Reading a minibinder interface, mutation by mutation

The target is a CARD domain-containing protein from Elopomorpha, possibly just one domain of it.

Target sequence: MGSVSTDSERAGAAQLVSAQSAPAPQSAVVRFVDDHRAELIQRVTLVEPIADALKHLIQDEAYSNIRAARTSQEKMRVLYQALHSGGPVLKAAFYTALYQKEPHLVQHLGAV

Starting minibinder: MESSEGAEAERFRRHLRRVFREILEVFREAMREAPGDPELAEKIKKFKNEVMKMILEMLEENAN

Predicted complex (target, then binder):
């Protein structure tokens, strides 16, 4: 078979084996959030509206740190730290808020 | 972007229903980790309710 690997974006490549244990499989929305971390950090601009939609689901300190960060990239990096701690349910909520606030970006990256 | 509203709206609703199914699986799996932990179960239910609100808001915006 021909090589179909595209070496675009090595970010997150270290997690290629995240599906090995075969728990109930990560849903496509959780995989989207994990697989597109680097691009979402770079491209999402409406970080505070997304954080506002998640405000009741994240700790107050995380929300305050997102608002205090000076660039969208730093805000997203803080948000991703909260997503890592909150696990799949928070990632699913983030996907929903992301799709609500930035639907064209989600579509560009390959909406679920 | 072009405003082909009918086709875009239909595609949007299809994708949102697929997203809804995926999200229900996430919450169902998370609830499997909550037996005997009612605080965790309540947190997961809160997450589900907030996600459902966002989905309903998007459906209302698309339905006019």
């Amino acid at each position: 078979m021909g090589s179909v690997s595209t070496d675009s974006e090595r970010a997150g490549a270290a997690q290629l084996v995240s599906a090995q244990s075969a728990p109930a499989p990560q849903s496509a929305v959780v995989r989207f959030v994990d697989d597109h971390r680097a691009e979402l950090i770079q491209r999402v601009t409406l970080v505070e509206p997304i954080a506002d939609a998640l405000k009741h689901l994240i700790q107050d300190e995380a929300y305050s740190n997102i608002r205090a960060a000076r660039t969208s990239q730093e805000k997203m990096r803080v948000l991703y730290q909260a997503l890592h701690s909150g696990g799949p349910v928070l990632k699913a909520a983030f996907y929903t808020a992301l799709y609500q606030k930035e639907p064209h970006l989600v579509q560009h990256l390959g909406a679920v | 972007m072009e405003s082909s509203e009918g086709a875009e709206a239909e595609r949007f609703r299809r994708h949102l229903r697929r997203v809804f199914r995926e999200i229900l699986e996430v919450f169902r799996e998370a609830m499997r980790e909550a037996p005997g932990d009612p605080e965790l179960a309540e947190k997961i239910k809160k997450f589900k309710n907030e996600v459902m609100k966002m989905i309903l808001e998007m459906l209302e915006e698309n339905a006019n």

Every structure and binding outcome here comes from computation, not from experiment.

What does V26R + F47Y + E50N do to complex formation with the target?

Result: complex formation is predicted to be strongly disfavoured, so the starting design remains the incumbent, the best so far. In the binder's first helix, Val26 rests against target Pro88, Val89 and Ala92. Arginine keeps only Val89 and hydrogen-bonds to target Ser21. In the second helix, Tyr47 loses the phenylalanine's contact with target Leu90, and Asn50 trades target Leu57 for His56. The binder shifts in its site. Adding polar groups to a greasy patch is a plausible cause, though the mutations cannot be separated.

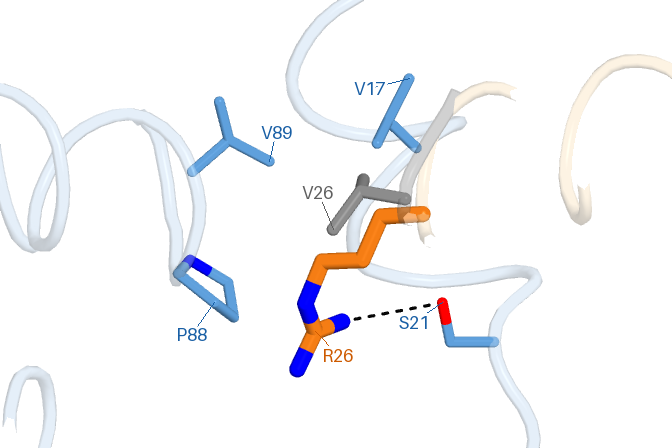
V26R near target Ser21, Pro88 and Val89, with the old binder laid onto the new pose; the old side chain is gray, the new one orange and target residues blue. The close-ups each come from a single predicted structure, whose polar contacts are dashed; the text goes by what most predictions agree on, which may be fewer bonds.

Is V19M + E22S + V26I likely to harm binding?

Result: no, it is predicted to help. All three sit in the first helix. Ile26 keeps the valine's partners and adds target Ser27, Val29 and Val30, suggesting room for a slightly larger hydrophobic side chain. Ser22 hydrogen-bonds to target Ser27 and the Val29 backbone, where glutamate bonded to the Ala28 backbone. Met19 lies against target Tyr95, as valine did. The three share the credit and carry forward in the new incumbent.

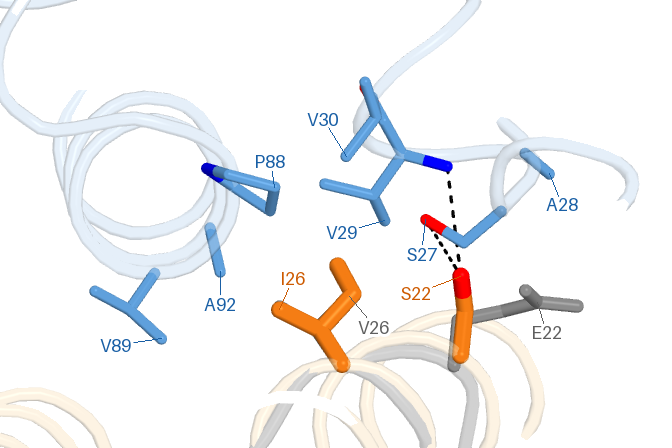
V26I and E22S beside target Ser27, Ala28, Val29, Val30, Pro88, Val89 and Ala92.

Is E10R + K53R positive, negative or null for affinity?

Result: negative, most likely, and the incumbent stays. Neither binder position touches the target consistently, before or after. Elsewhere, binder His15 loses its hydrogen bond to target Tyr95 and its packing with Tyr95 and Val112, while binder Met19 picks up Tyr99. Those losses could matter, but the contacts do not show how these mutations cause them.

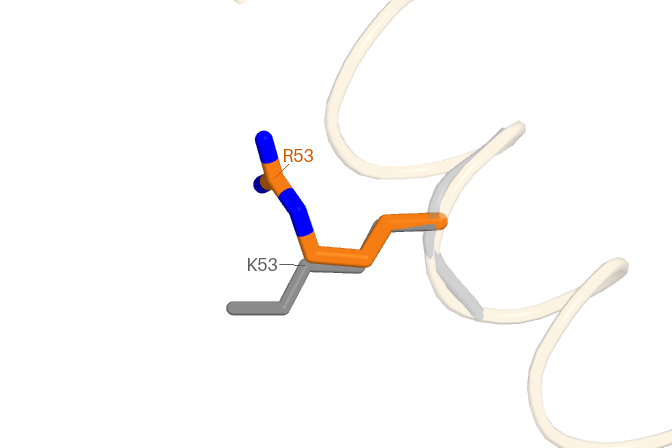
K53R, with no target residue close enough to draw.

What's the binding verdict on R18L + M58L?

Result: unfavourable, with much weaker binding predicted. Arg18, in the binder's first helix, lies against the target's last residue, Val112, and hydrogen-bonds to its backbone. Leucine is shorter, has no side-chain donor, and loses both contacts. Nearby, binder His15 lets go of target Tyr95 and Val112. Leu58 keeps the methionine's partners, target Tyr99 and Gln100, which makes R18L the likelier culprit.

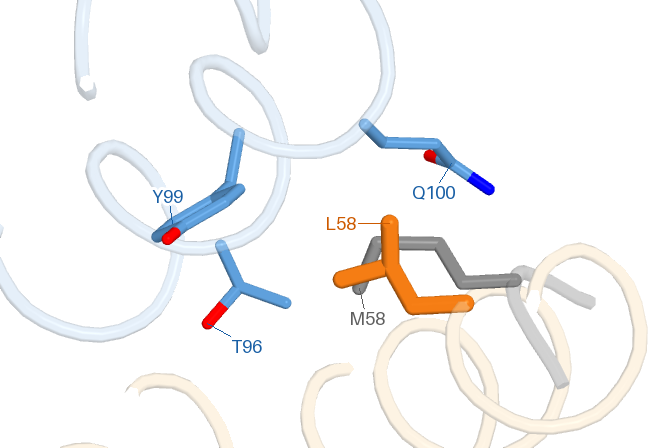
M58L beside target Thr96, Tyr99 and Gln100.

How does F12D + L16A affect complex formation?

Result: the prediction turns sharply against the complex, and no reliable binding arrangement emerges. In the incumbent, Phe12 of the first helix leans on target Tyr99, while its neighbour Leu16 has no lasting contact with the target. Replacing an aromatic ring with a short, charged side chain probably forfeits useful packing, and alanine removes more hydrophobic bulk one turn along.

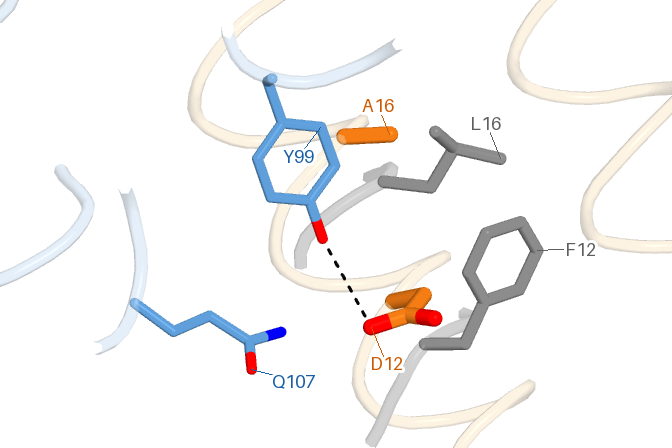
F12D and L16A with target Tyr99 and Gln107.

Would H15F + L40Y be harmful to binding?

Result: yes, likely very harmful. His15, in the first helix, hydrogen-bonds to target Tyr95 and Tyr99 and nestles among those rings, Ala111 and Val112. Phenylalanine retains some packing but cannot make the hydrogen bonds, and it loses Tyr95 altogether. Binder Met54 also loses target Ala93. Position 40, in the second helix, stays off the target, so suspicion falls mainly on H15F.

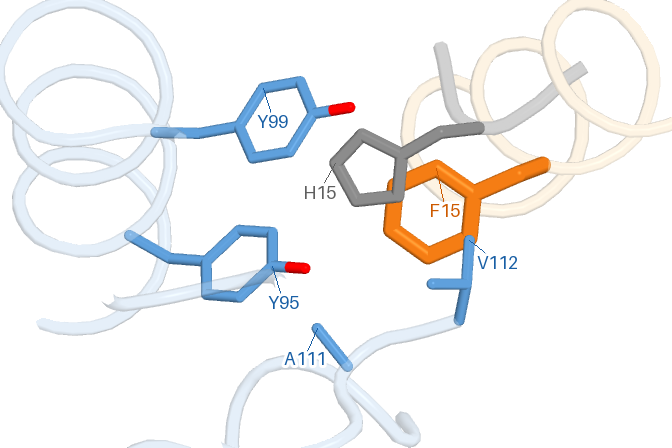
H15F among target Tyr95, Tyr99, Ala111 and Val112.

How does G6E + N62L rate for affinity: positive, negative or null?

Result: null, most likely, so the incumbent holds. These positions lie near opposite ends of the binder, and neither the old nor the new residues settle against the target. Little change is what one would expect this far from the interface.

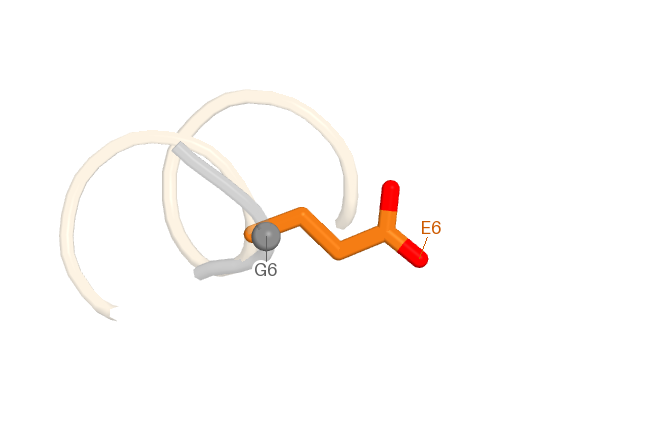
G6E, with no target residue within drawing range.

What's the verdict on H15F + E50T?

Result: unfavourable, with a large predicted drop in binding. This time Phe15 touches both target tyrosines, 95 and 99, yet again cannot hydrogen-bond to them. Thr50 keeps the glutamate's contact with target Leu57 and bonds to His56, but binder Lys46 loses its own hold on His56. Either mutation could contribute, though the repeat suggests that a ring alone is not enough at position 15.

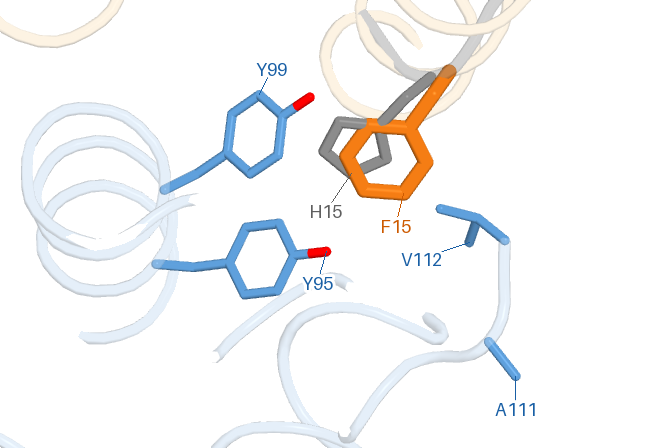
H15F with target Tyr95, Tyr99, Ala111 and Val112.

What happens to complex formation with R13L + L40Y?

Result: complex formation is predicted to be favoured, and both mutations join the incumbent. Neither position, one in each helix, makes regular contact with the target before or after. The gains are elsewhere: binder Ile44 now meets target Val89, and binder Lys46 reaches Leu57. The helices may sit slightly differently, but the contacts do not establish why. L40Y also appeared in a poor variant, which adds to the case against its partner there, H15F.

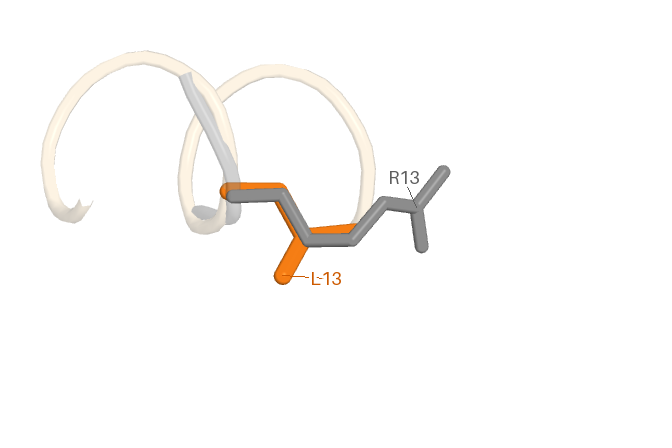
R13L, with no target residue near enough to show.

Is F12D + H15F likely to hurt binding?

Result: yes, severely, according to the prediction, which cannot place the binder with any certainty. In the incumbent, both Phe12 and His15 touch target Tyr99, and His15 hydrogen-bonds to Tyr95. Losing the ring at one position and the polar nitrogens at the other plausibly undoes this end of the interface.

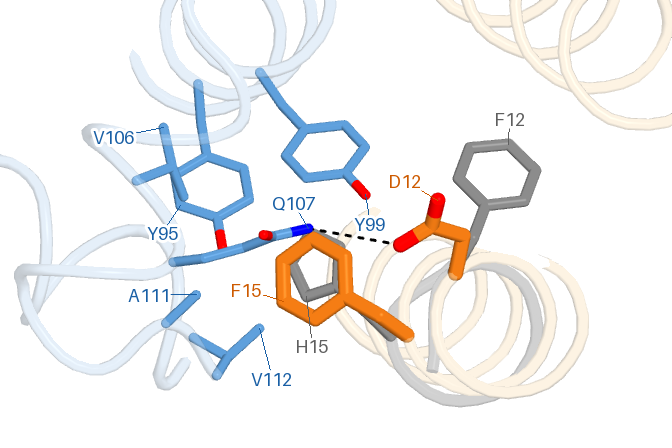
H15F and F12D near target Tyr95, Tyr99, Gln107, Ala111 and Val112.

For affinity, is F12D + I44L + E57R positive, negative or null?

Result: strongly negative, most likely. Asp12 only grazes target Tyr99 and Gln107. In the second helix, Arg57 brushes target Gln100 where glutamate made a hydrogen bond, while Leu44 preserves the contact with Val89. Binder Ser22 also loses its bonds to target Ser27 and Val29. Binder Leu16 and Met19 both gain contact with Tyr99, but that apparently does not compensate.

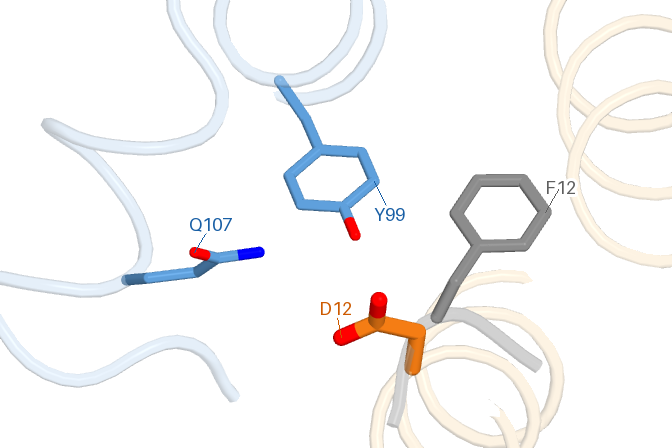
F12D beside target Tyr99 and Gln107.

What's the binding verdict on F12L + F27Y + M54H?

Result: unfavourable, with far weaker binding expected and no dependable model of the complex. All three original residues make nonpolar contacts: Phe12 with target Tyr99, Phe27 with Val89, and Met54, in the second helix, with Ala93, Thr96, Ala97 and Gln100. A rigid, polar histidine may fit poorly where flexible methionine lay, and Tyr27 adds a hydroxyl near a hydrophobic patch. No single mutation can be blamed.

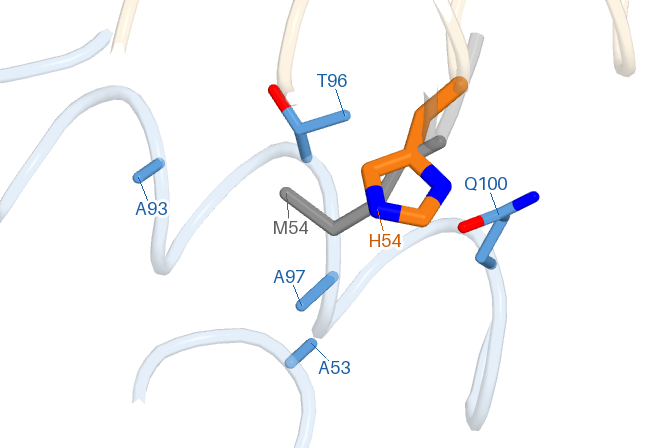
M54H with target Ala53, Ala93, Thr96, Ala97 and Gln100.

What does F12D + L16A do to complex formation in the current incumbent?

Result: complex formation is again predicted to be heavily disfavoured. This time there is an interface to inspect. Asp12 hydrogen-bonds to target Tyr99 and Gln107 in place of the phenylalanine's packing, and position 16 stays clear of the target. Farther along, binder Ser22 loses its bonds to target Ser27 and Val29, and binder Lys46 loses Leu57. New hydrogen bonds do not guarantee a better design.

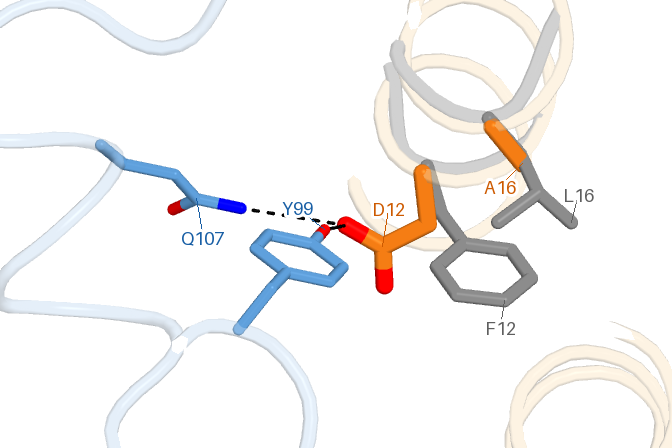
F12D and L16A near target Tyr99 and Gln107.

Is S3T + K53R likely to be harmful?

Result: no, likely neutral for binding, and neither mutation is kept. Position 3, in the binder's opening loop, is away from the target. Arg53, in the second helix, just skims target Ala53, which lysine did not reach, and binder Met54 loses Gln100. K53R seems tolerable here, hinting that E10R drove the earlier decline, although the incumbent has since changed.

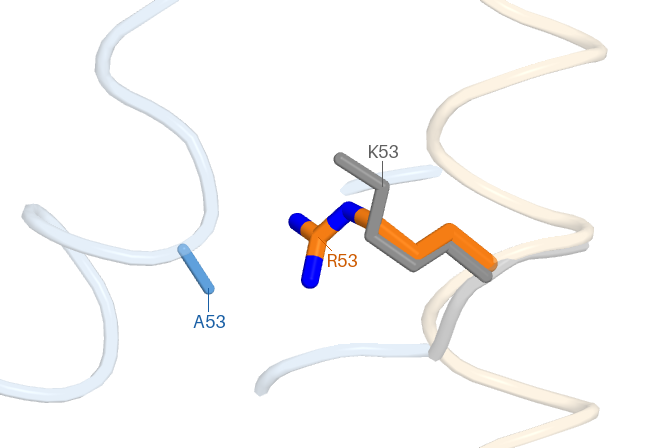
K53R next to target Ala53.

How does I44P + V51T + M58F rate for affinity?

Result: very negative, most likely, with no trustworthy placement of the binder. All three alter the second helix's binding face, where Ile44 meets target Val89, Val51 meets Ala93 and Thr96, and Met58 meets Tyr99 and Gln100. Proline tends to break helices, threonine adds polarity, and phenylalanine is bulkier and stiffer than methionine. Any of these could be responsible.

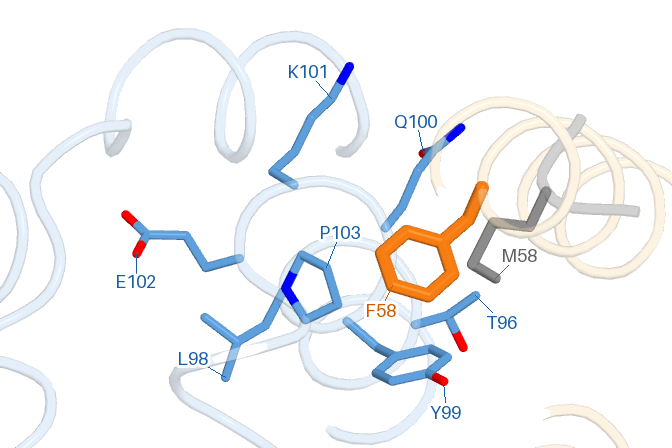
M58F near target Thr96, Tyr99 and Gln100, with the variant laid onto the earlier design's pose.

What's the verdict on E25D + K46R + M54Q?

Result: unfavourable, with weaker binding predicted. Of the methionine's four partners, Gln54 keeps only target Thr96, while adding a hydrogen bond to the Ala53 backbone. Arg46 preserves the lysine's bond to the target His56 backbone but loses its packing with His56 and Leu57. Asp25 gives up a faint touch on target Ser27, and binder Glu57 loses its bond to Gln100. Reduced packing along the second helix is a reasonable explanation.

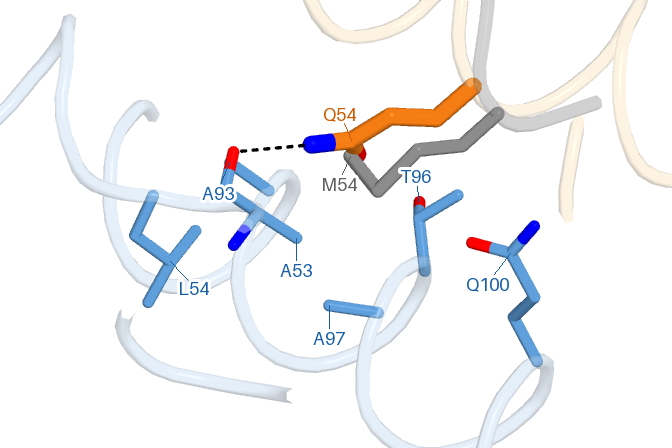
M54Q among target Ala53, Ala93, Thr96, Ala97 and Gln100.

How does F12D + P38S affect complex formation?

Result: complex formation is predicted to be disfavoured. Asp12 again swaps ring packing for hydrogen bonds to target Tyr99 and Gln107, while position 38, in the second helix, stays off the target. Binder Leu16 gains Tyr99, but binder Ser22 loses Val29 and binder Lys46 loses Leu57. The decline is milder than in the other F12D variants, so their companion mutations probably added damage.

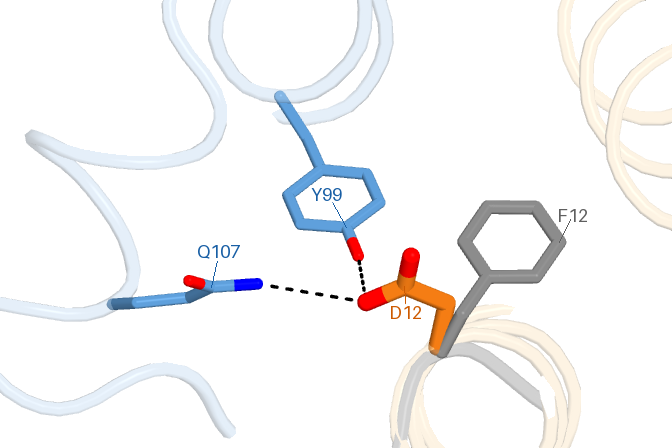
F12D with target Tyr99 and Gln107.

The best design overall combines V19M + E22S + V26I with R13L + L40Y. It is predicted to bind far better than the start, and its interface is modelled with confidence.

Final sequence: MESSEGAEAERFLRHLRRMFRSILEIFREAMREAPGDPEYAEKIKKFKNEVMKMILEMLEENAN

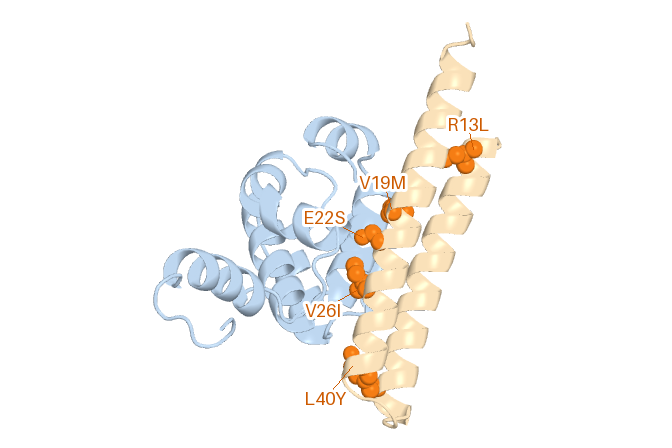
The whole final complex, with the target pale blue, the binder pale orange and side chains that differ from the start as orange spheres.

For this target, the predictions favour a hydrophobic face on two helices, edged with hydrogen bonds. On the binder's first helix, they favour an aromatic Phe12 against target Tyr99, a hydrogen-bonding His15 and nonpolar Met19 at Tyr95, and a long Arg18 reaching Val112. A small polar Ser22 suits target Ser27 and the backbone of Ala28 and Val29. Binder Ile23, Ile26 and Phe27 together cover the nonpolar patch around target Pro88, Val89 and Ala92.

On the second helix, the predictions favour hydrophobic Ile44, Phe47, Val51, Met54 and Met58, spanning target Leu57 and the helix from Val89 to Gln100. At the edges, binder Lys46 and Glu57 hydrogen-bond to target His56 and Gln100, and binder Glu50 rests against Leu57.

The most consistent predicted warnings are against aspartate at binder position 12 and phenylalanine at 15. Variants with leucine at 18, proline at 44, or more polar side chains at 26, 27, 47, 51 or 54 also fare badly. Because every mutation came with others, these are preferences inferred from combinations, and the gain from R13L + L40Y suggests that positions outside the interface deserve attention too.